# Nanobody changes against a GrpB family protein from Hyphomicrobiales

Target, a GrpB family protein: MKDEPAFNLVDTQDASLRAERLFNEVRLLVAAAVPIADIRHIGATAVPGCLTKGDLDIVVRVLADKFEQADQALSLLFPRNFGSIRTSTFSAFEDSAKAPHLGVQLVAIDGPHDFFHQFAEALKMSPELLQAYNELKMEFAGRDKTTYRRAKDAFIEKALAGYCRRK

Starting nanobody, numbered sequentially: QVQLQESGGGLVQPGGSLRLSCAASGSISKLYYMGWYRQAPGKQREQVATIESDGDINYADSVKGRFTISRDNAKNTVYLQMNSLKPEDTAVYYCNAADTPYRPTGELSWGQGTQVTVSS

The predicted pose of the binder on its target:
């Protein structure tokens, strides 16, 4: 339904401003429900100059022993994303009634899915990496989603490997 | 793209057992997540059991102690051993999978489902 990523890119500055306004509102709701969470704006709208379809994505990071409690609290705030996996260390929520569309990822700190903030930071720290990411998005604009998603996955894997090596 | 095929469903009496299998095929190097969901008539689809490539397993409360998920990575196959079956376990059981850890909120691959019916 709202999964048209690479084909409908929008003006990045306007998208980032709208996403940041919604983030400020949503962060307060999440902080009240999950006080110990590390709540971060992620995805393309969190990275200046990154091409985007305009969605707000956030990650809610909690200690592993608090994951189930946080999952239940977030389920009272946002609809679950049934197109997503759900494990003891990851769950996803969405709200298509928000403008822009809201995605919420709950992750256990140091778990296998605790990478969203690292990828966002890698893009912010490296203009060369960001340029390569935007070029990948432009190369696949108007092309098959499956091919784009595979290329994107490979890009993320490489970027995370480089990021972890520098730390 | 990953294609999934479930098998092993059928009709069974209460207290019986079934073993579901789901074989993945296509151009895949590794499956990072496989799972079983079910949907009874008139109800929403619900998670039954999941297993990640690192061995992390999750079960719905309604099946804990009765169902066991396992996987054979060499065959790209996930299994659901269902014991002590009850009429409320009657549903179409669906397999799903992801072949990347970097797209957990993206498009999952789903099978077409296999019917499990538990009745006297």

All structures and effects reported here are computed predictions, not measurements.

## Step 1: R103K

Following R103K, the complex is predicted to be about equally stable. In the binder's CDR3, Arg103 lies against target Arg149 and forms a salt bridge with target Asp153, whereas lysine only grazes Asp153. The bridge therefore looks dispensable, and the starting design remains the current lead.

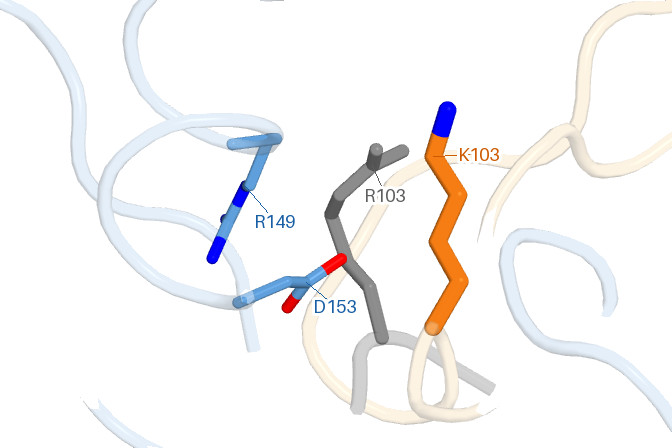
R103K beside target Arg149 and Asp153, with the old side chain gray, the new one orange and target residues blue. Only one of the repeated predictions is pictured each time, with dashes for its possible hydrogen bonds; some don't hold up in repeat predictions, and the text doesn't count them.

## Step 2: S27Y

With S27Y, in CDR1, predicted binding holds. Both serine and tyrosine just brush target Arg150, so the larger ring finds no useful new surface. The change is dropped.

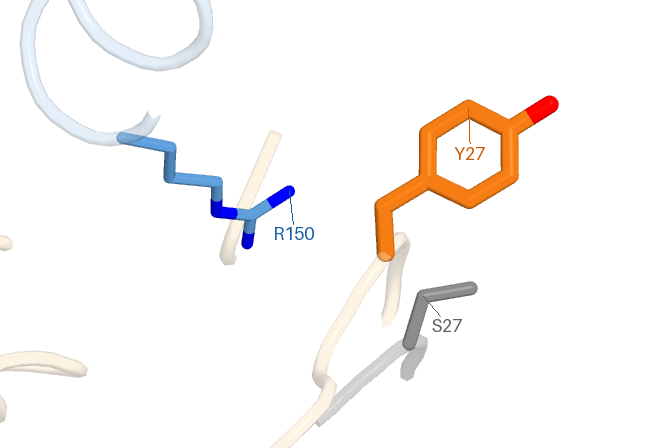
S27Y near target Arg150.

## Step 3: Y33V

If Y33V is engineered into this binder, the target is expected to find it a looser partner. Tyr33, in CDR1, rests against Ile85 and Thr87 of a target loop. With valine, no reliable bound arrangement emerges, so its contacts can't be read. It is plausibly too short to replace the ring, and Tyr33 stays.

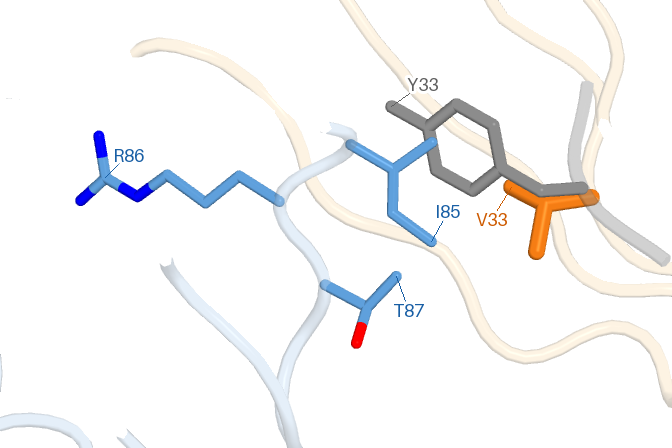
Y33V with target Ile85, Arg86 and Thr87.

## Step 4: D54Q

The modelled grip of the D54Q variant neither tightens nor loosens. Asp54, in CDR2, only skims target Pro112, and glutamine has no consistent partner. Elsewhere, binder Asp99 loses its salt bridge to target Arg150 at no evident cost. Position 54 seems peripheral, and the current lead is unchanged.

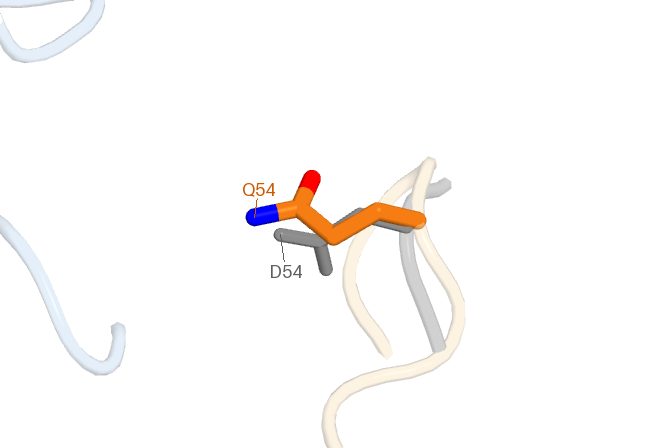
D54Q, with the old binder laid onto the new pose and no target residue close enough to draw.

## Step 5: P101R

I'd call P101R a big winner for predicted binding. Pro101, in CDR3, makes only glancing contact with target His113 and Phe115. Arg101 hydrogen bonds to target Asp153 through its backbone, and binder Tyr102 now does the same, while binder Thr100 gives up its bond to that aspartate. Elsewhere, binder Gln47 settles against target Arg86, and binder Arg103 comes near the like-charged target Lys152.

Proline has no backbone NH to donate and restricts the shape of a loop. Removing it may therefore matter more than adding arginine's charge, though no other replacement tests that. This variant becomes the current lead.

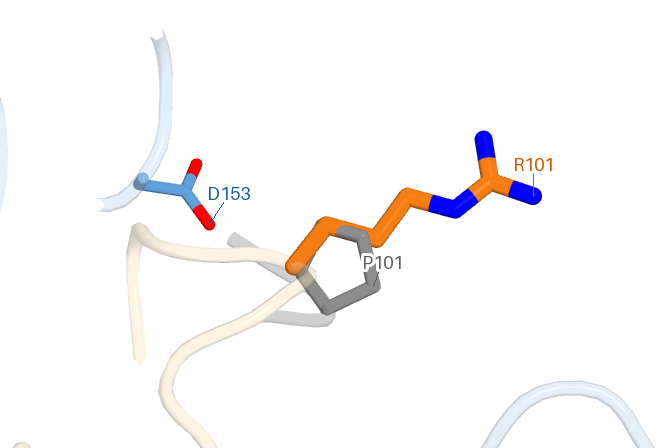
P101R beside target Asp153.

## Step 6: L108Q

The L108Q variant is predicted to bind far less strongly. Leu108, in CDR3, lies over target Gly83 and Ser84. Glutamine instead hydrogen bonds to the Gly83 backbone and leans on target Ile85.

The effects spread. Binder Arg101 loses its bond to target Asp153, and binder Asp99 trades its salt bridge with target Arg150 for an unfavorable approach to Asp153. Binder Tyr32 also replaces Glu52 as the partner of target His113. Leucine's nonpolar shape may help seat CDR3 in a way one new hydrogen bond cannot, so it stays.

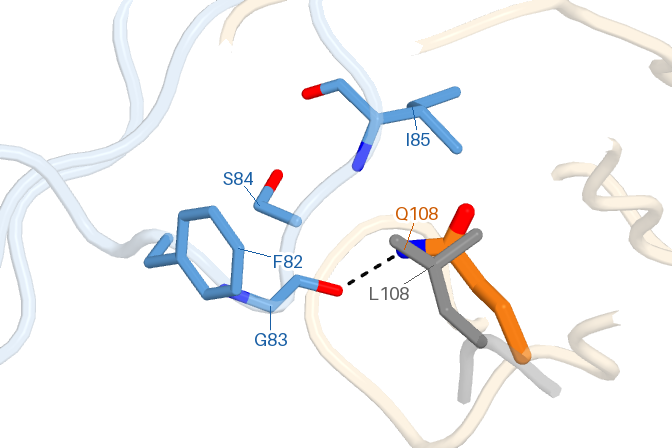
L108Q with target residues Phe82 through Ile85.

## Step 7: L108W

Following L108W, the modelled complex is less stable. Tryptophan keeps leucine's contacts with target Gly83 and Ser84 and adds Ile85. Meanwhile, binder Tyr33 shifts from target Thr87 to His113, and binder Asn58 moves against Thr87. I suspect the bulky ring nudges the binder out of its preferred position. The change is dropped.

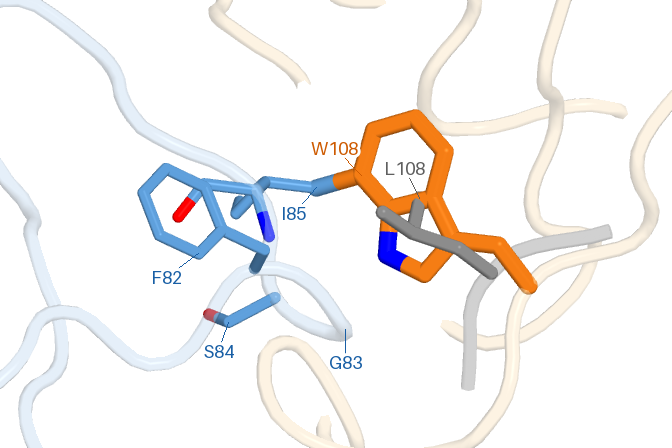
L108W with target residues Phe82 through Ile85.

## Step 8: L108Y

With L108Y, predicted binding worsens sharply. Tyrosine also extends leucine's footprint from target Gly83 and Ser84 to Ile85. Binder Gln47 loses its hydrogen bond to the backbone of target Arg86, while binder Glu52 and Asn58 gain contacts with target Thr87.

These contacts don't explain why tyrosine fares worse than the larger tryptophan. Taken together, the replacements suggest a preference for a compact aliphatic side chain, and the current lead keeps Leu108.

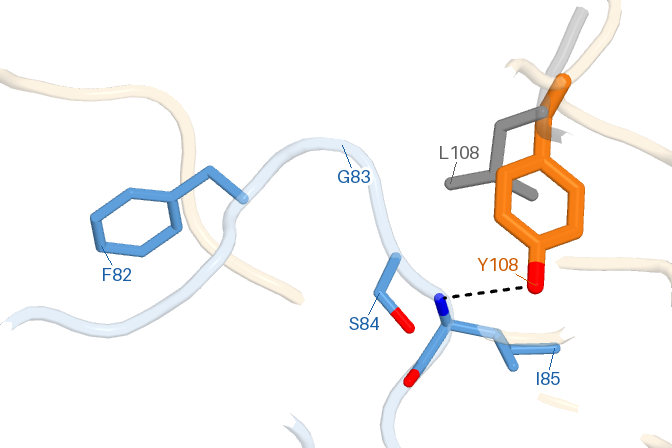
L108Y with target residues Phe82 through Ile85.

## Step 9: N58Q

If N58Q is introduced, the target should find the binder an essentially unchanged partner, according to the prediction. Asn58, in CDR2, sits at the edge of target Thr87 and Ser88. The longer glutamine makes fuller contact with Thr87, but that alone is apparently too little, and it is not kept.

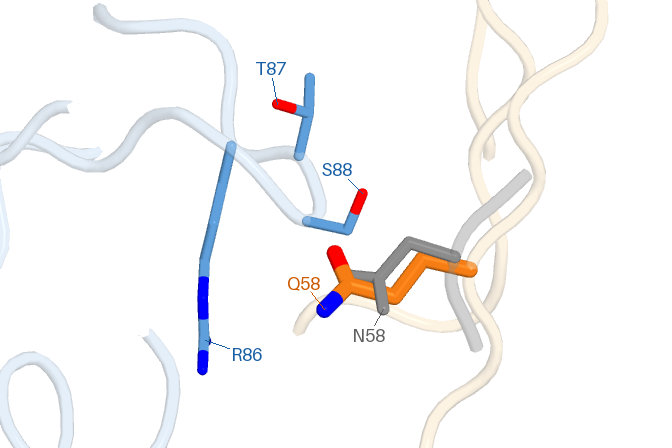
N58Q near target Arg86, Thr87 and Ser88.

## Step 10: N58L

The computed grip of the N58L variant tightens. Where asparagine hardly reaches the target loop, leucine nestles against both Arg86 and Thr87. Binder Asp56 gains a hydrogen bond to the backbone of target Ser88, while framework Gln47 loses its contacts with Arg86.

Arginine and threonine both have nonpolar carbon surfaces, which leucine can probably cover without the cost of stripping water from an amide. N58L joins P101R in the current lead.

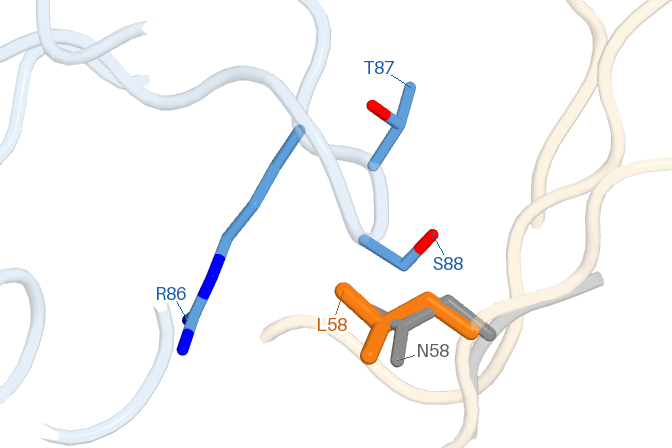
N58L near target Arg86, Thr87 and Ser88.

## Step 11: R103Y

I'd call R103Y neutral for predicted binding. In the current lead, Arg103 touches target Lys152 and Asp153, with its positive charge close to those of Arg149 and Lys152. Tyrosine removes that repulsion and lies against Arg149 and Lys152, but gives up Asp153. Binder Glu107 also stops resting against Arg149. The gains and losses may cancel, and the change is dropped.

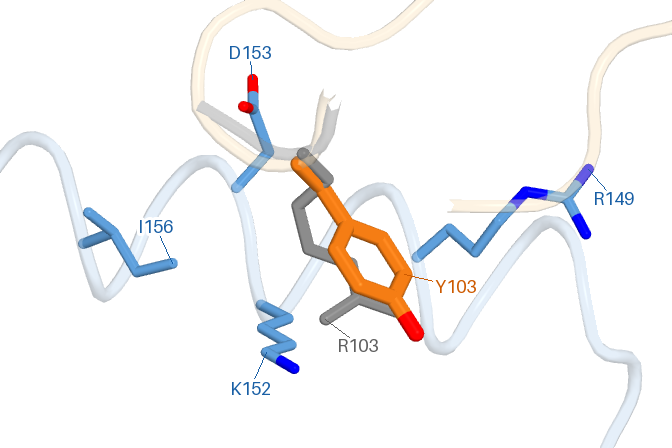
R103Y among target Arg149, Lys152, Asp153 and Ile156.

## Step 12: L58S

The L58S variant is expected to bind less strongly. Leucine's contacts with target Arg86 and Thr87 give way to a faint touch on Ser88, and binder Asp56 loses its bond to the Ser88 backbone. Binder Gln47 regains Arg86, evidently without compensating. This supports the idea that position 58 needs both reach and nonpolar surface, so Leu58 stays.

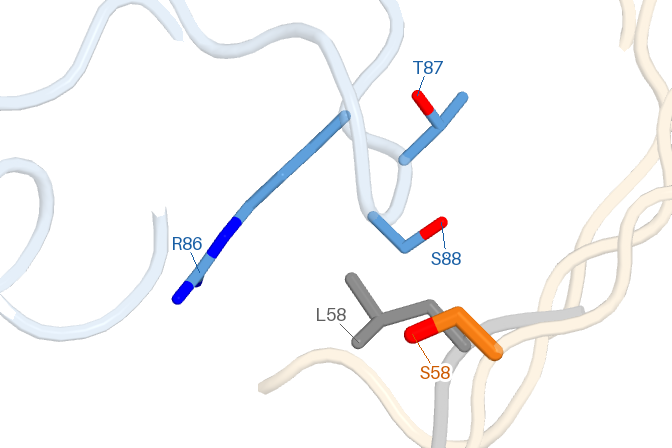
L58S near target Arg86, Thr87 and Ser88.

## Step 13: E107G

Following E107G, the complex is computed to be about as stable as before. Glu107, in CDR3, lies against target Arg149 and forms a salt bridge with it. Glycine loses both interactions but makes a backbone-to-backbone hydrogen bond with target Gly83.

Binder Arg103 is no longer near the charge of Arg149, and binder Gln47 and Thr100 pick up contacts with target Arg86 and Arg150, respectively. This salt bridge also looks replaceable, but the current lead keeps Glu107.

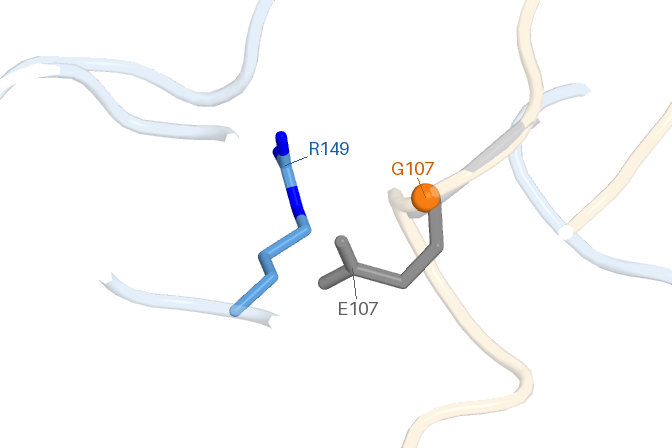
E107G beside target Arg149.

## Step 14: P104T

With P104T, predicted binding holds. Pro104, in CDR3, makes backbone hydrogen bonds with target Ser84 and Ile85 and tucks against Ile85, Phe90 and Phe116. Threonine retains only the Phe116 contact. The binder's Arg103 also leaves target Lys152, its Thr105 leaves Ser84, and its Thr100 meets Arg150.

Less charge repulsion might offset some of this, but the contacts don't really explain why so much can be lost so cheaply. The change is not kept.

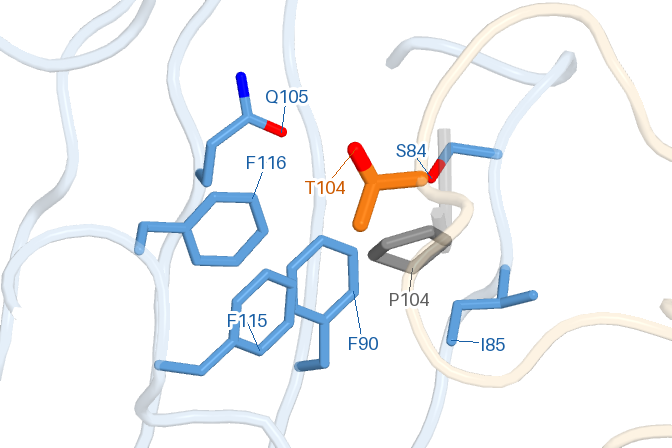
P104T with target Ser84, Ile85, Phe90 and Phe116 among the surrounding residues.

## Step 15: R103Q

If R103Q is engineered into the current lead, the target is expected to find it a tighter partner. Glutamine keeps arginine's contact with target Lys152 but carries no charge to repel Lys152 or Arg149. It also hydrogen bonds to target Asp153 and the Arg149 backbone. Nearby, binder Thr100 meets Arg149 as Glu107 withdraws, and binder Arg101 bonds to the backbone of target Pro112.

Lysine keeps the charge and tyrosine removes it, yet neither helps in its own step. The likely advantage is therefore a neutral side chain that also makes well-placed hydrogen bonds. R103Q is carried forward.

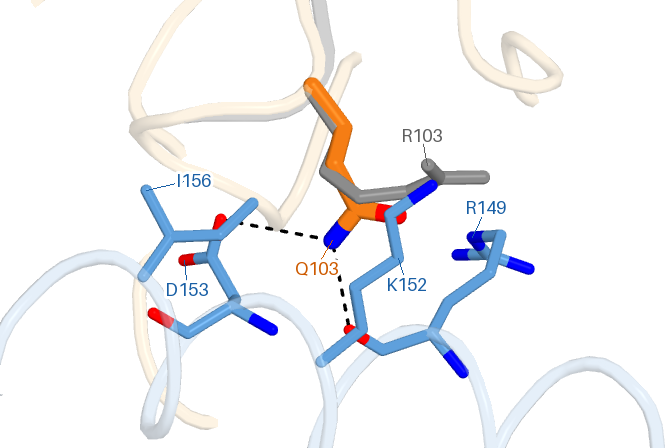
R103Q among target Arg149, Lys152, Asp153 and Ile156.

## The resulting design

The best design overall combines N58L, P101R and R103Q. It is predicted to bind far better than the starting nanobody, with a confidently modelled interface.

Final sequence: QVQLQESGGGLVQPGGSLRLSCAASGSISKLYYMGWYRQAPGKQREQVATIESDGDILYADSVKGRFTISRDNAKNTVYLQMNSLKPEDTAVYYCNAADTRYQPTGELSWGQGTQVTVSS

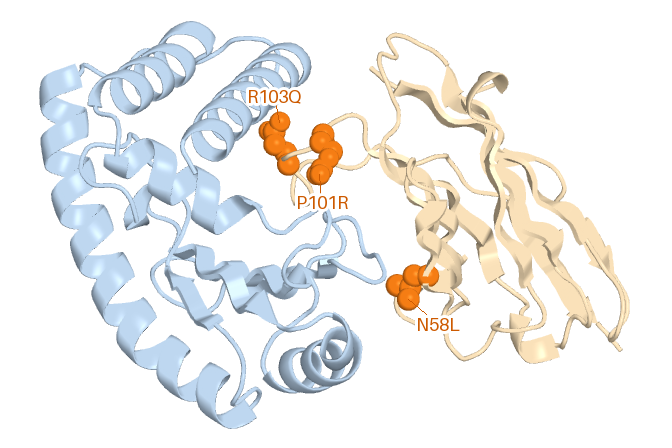
The whole final complex, with the target pale blue, the binder pale orange and the side chains that differ from the start as orange spheres.

## What this target wants from a binder

The predictions favor a binder that covers two regions of the target. Along the loop from Gly83 to Ser88, they favor well-fitted packing from the binder's Tyr33, Leu58 and Leu108. Avoid valine at 33, short polar side chains at 58, and glutamine or aromatic rings at 108.

On the helix bearing target Arg149, Lys152 and Asp153, they favor hydrogen bonding. That means arginine in place of proline at binder position 101, probably for its free backbone NH, and a neutral amide in place of a positive charge at 103. Between them, binder Tyr102 lies against target Phe115, Ile156, Glu157 and Leu160. It looks like an anchor, though no step tests it.

Binder positions 27, 54, 104 and 107 each tolerate the one replacement tried. Extra contacts and salt bridges alone are a poor guide here: the predictions favor side chains that fit the target loop and a CDR3 that can hydrogen bond to Asp153.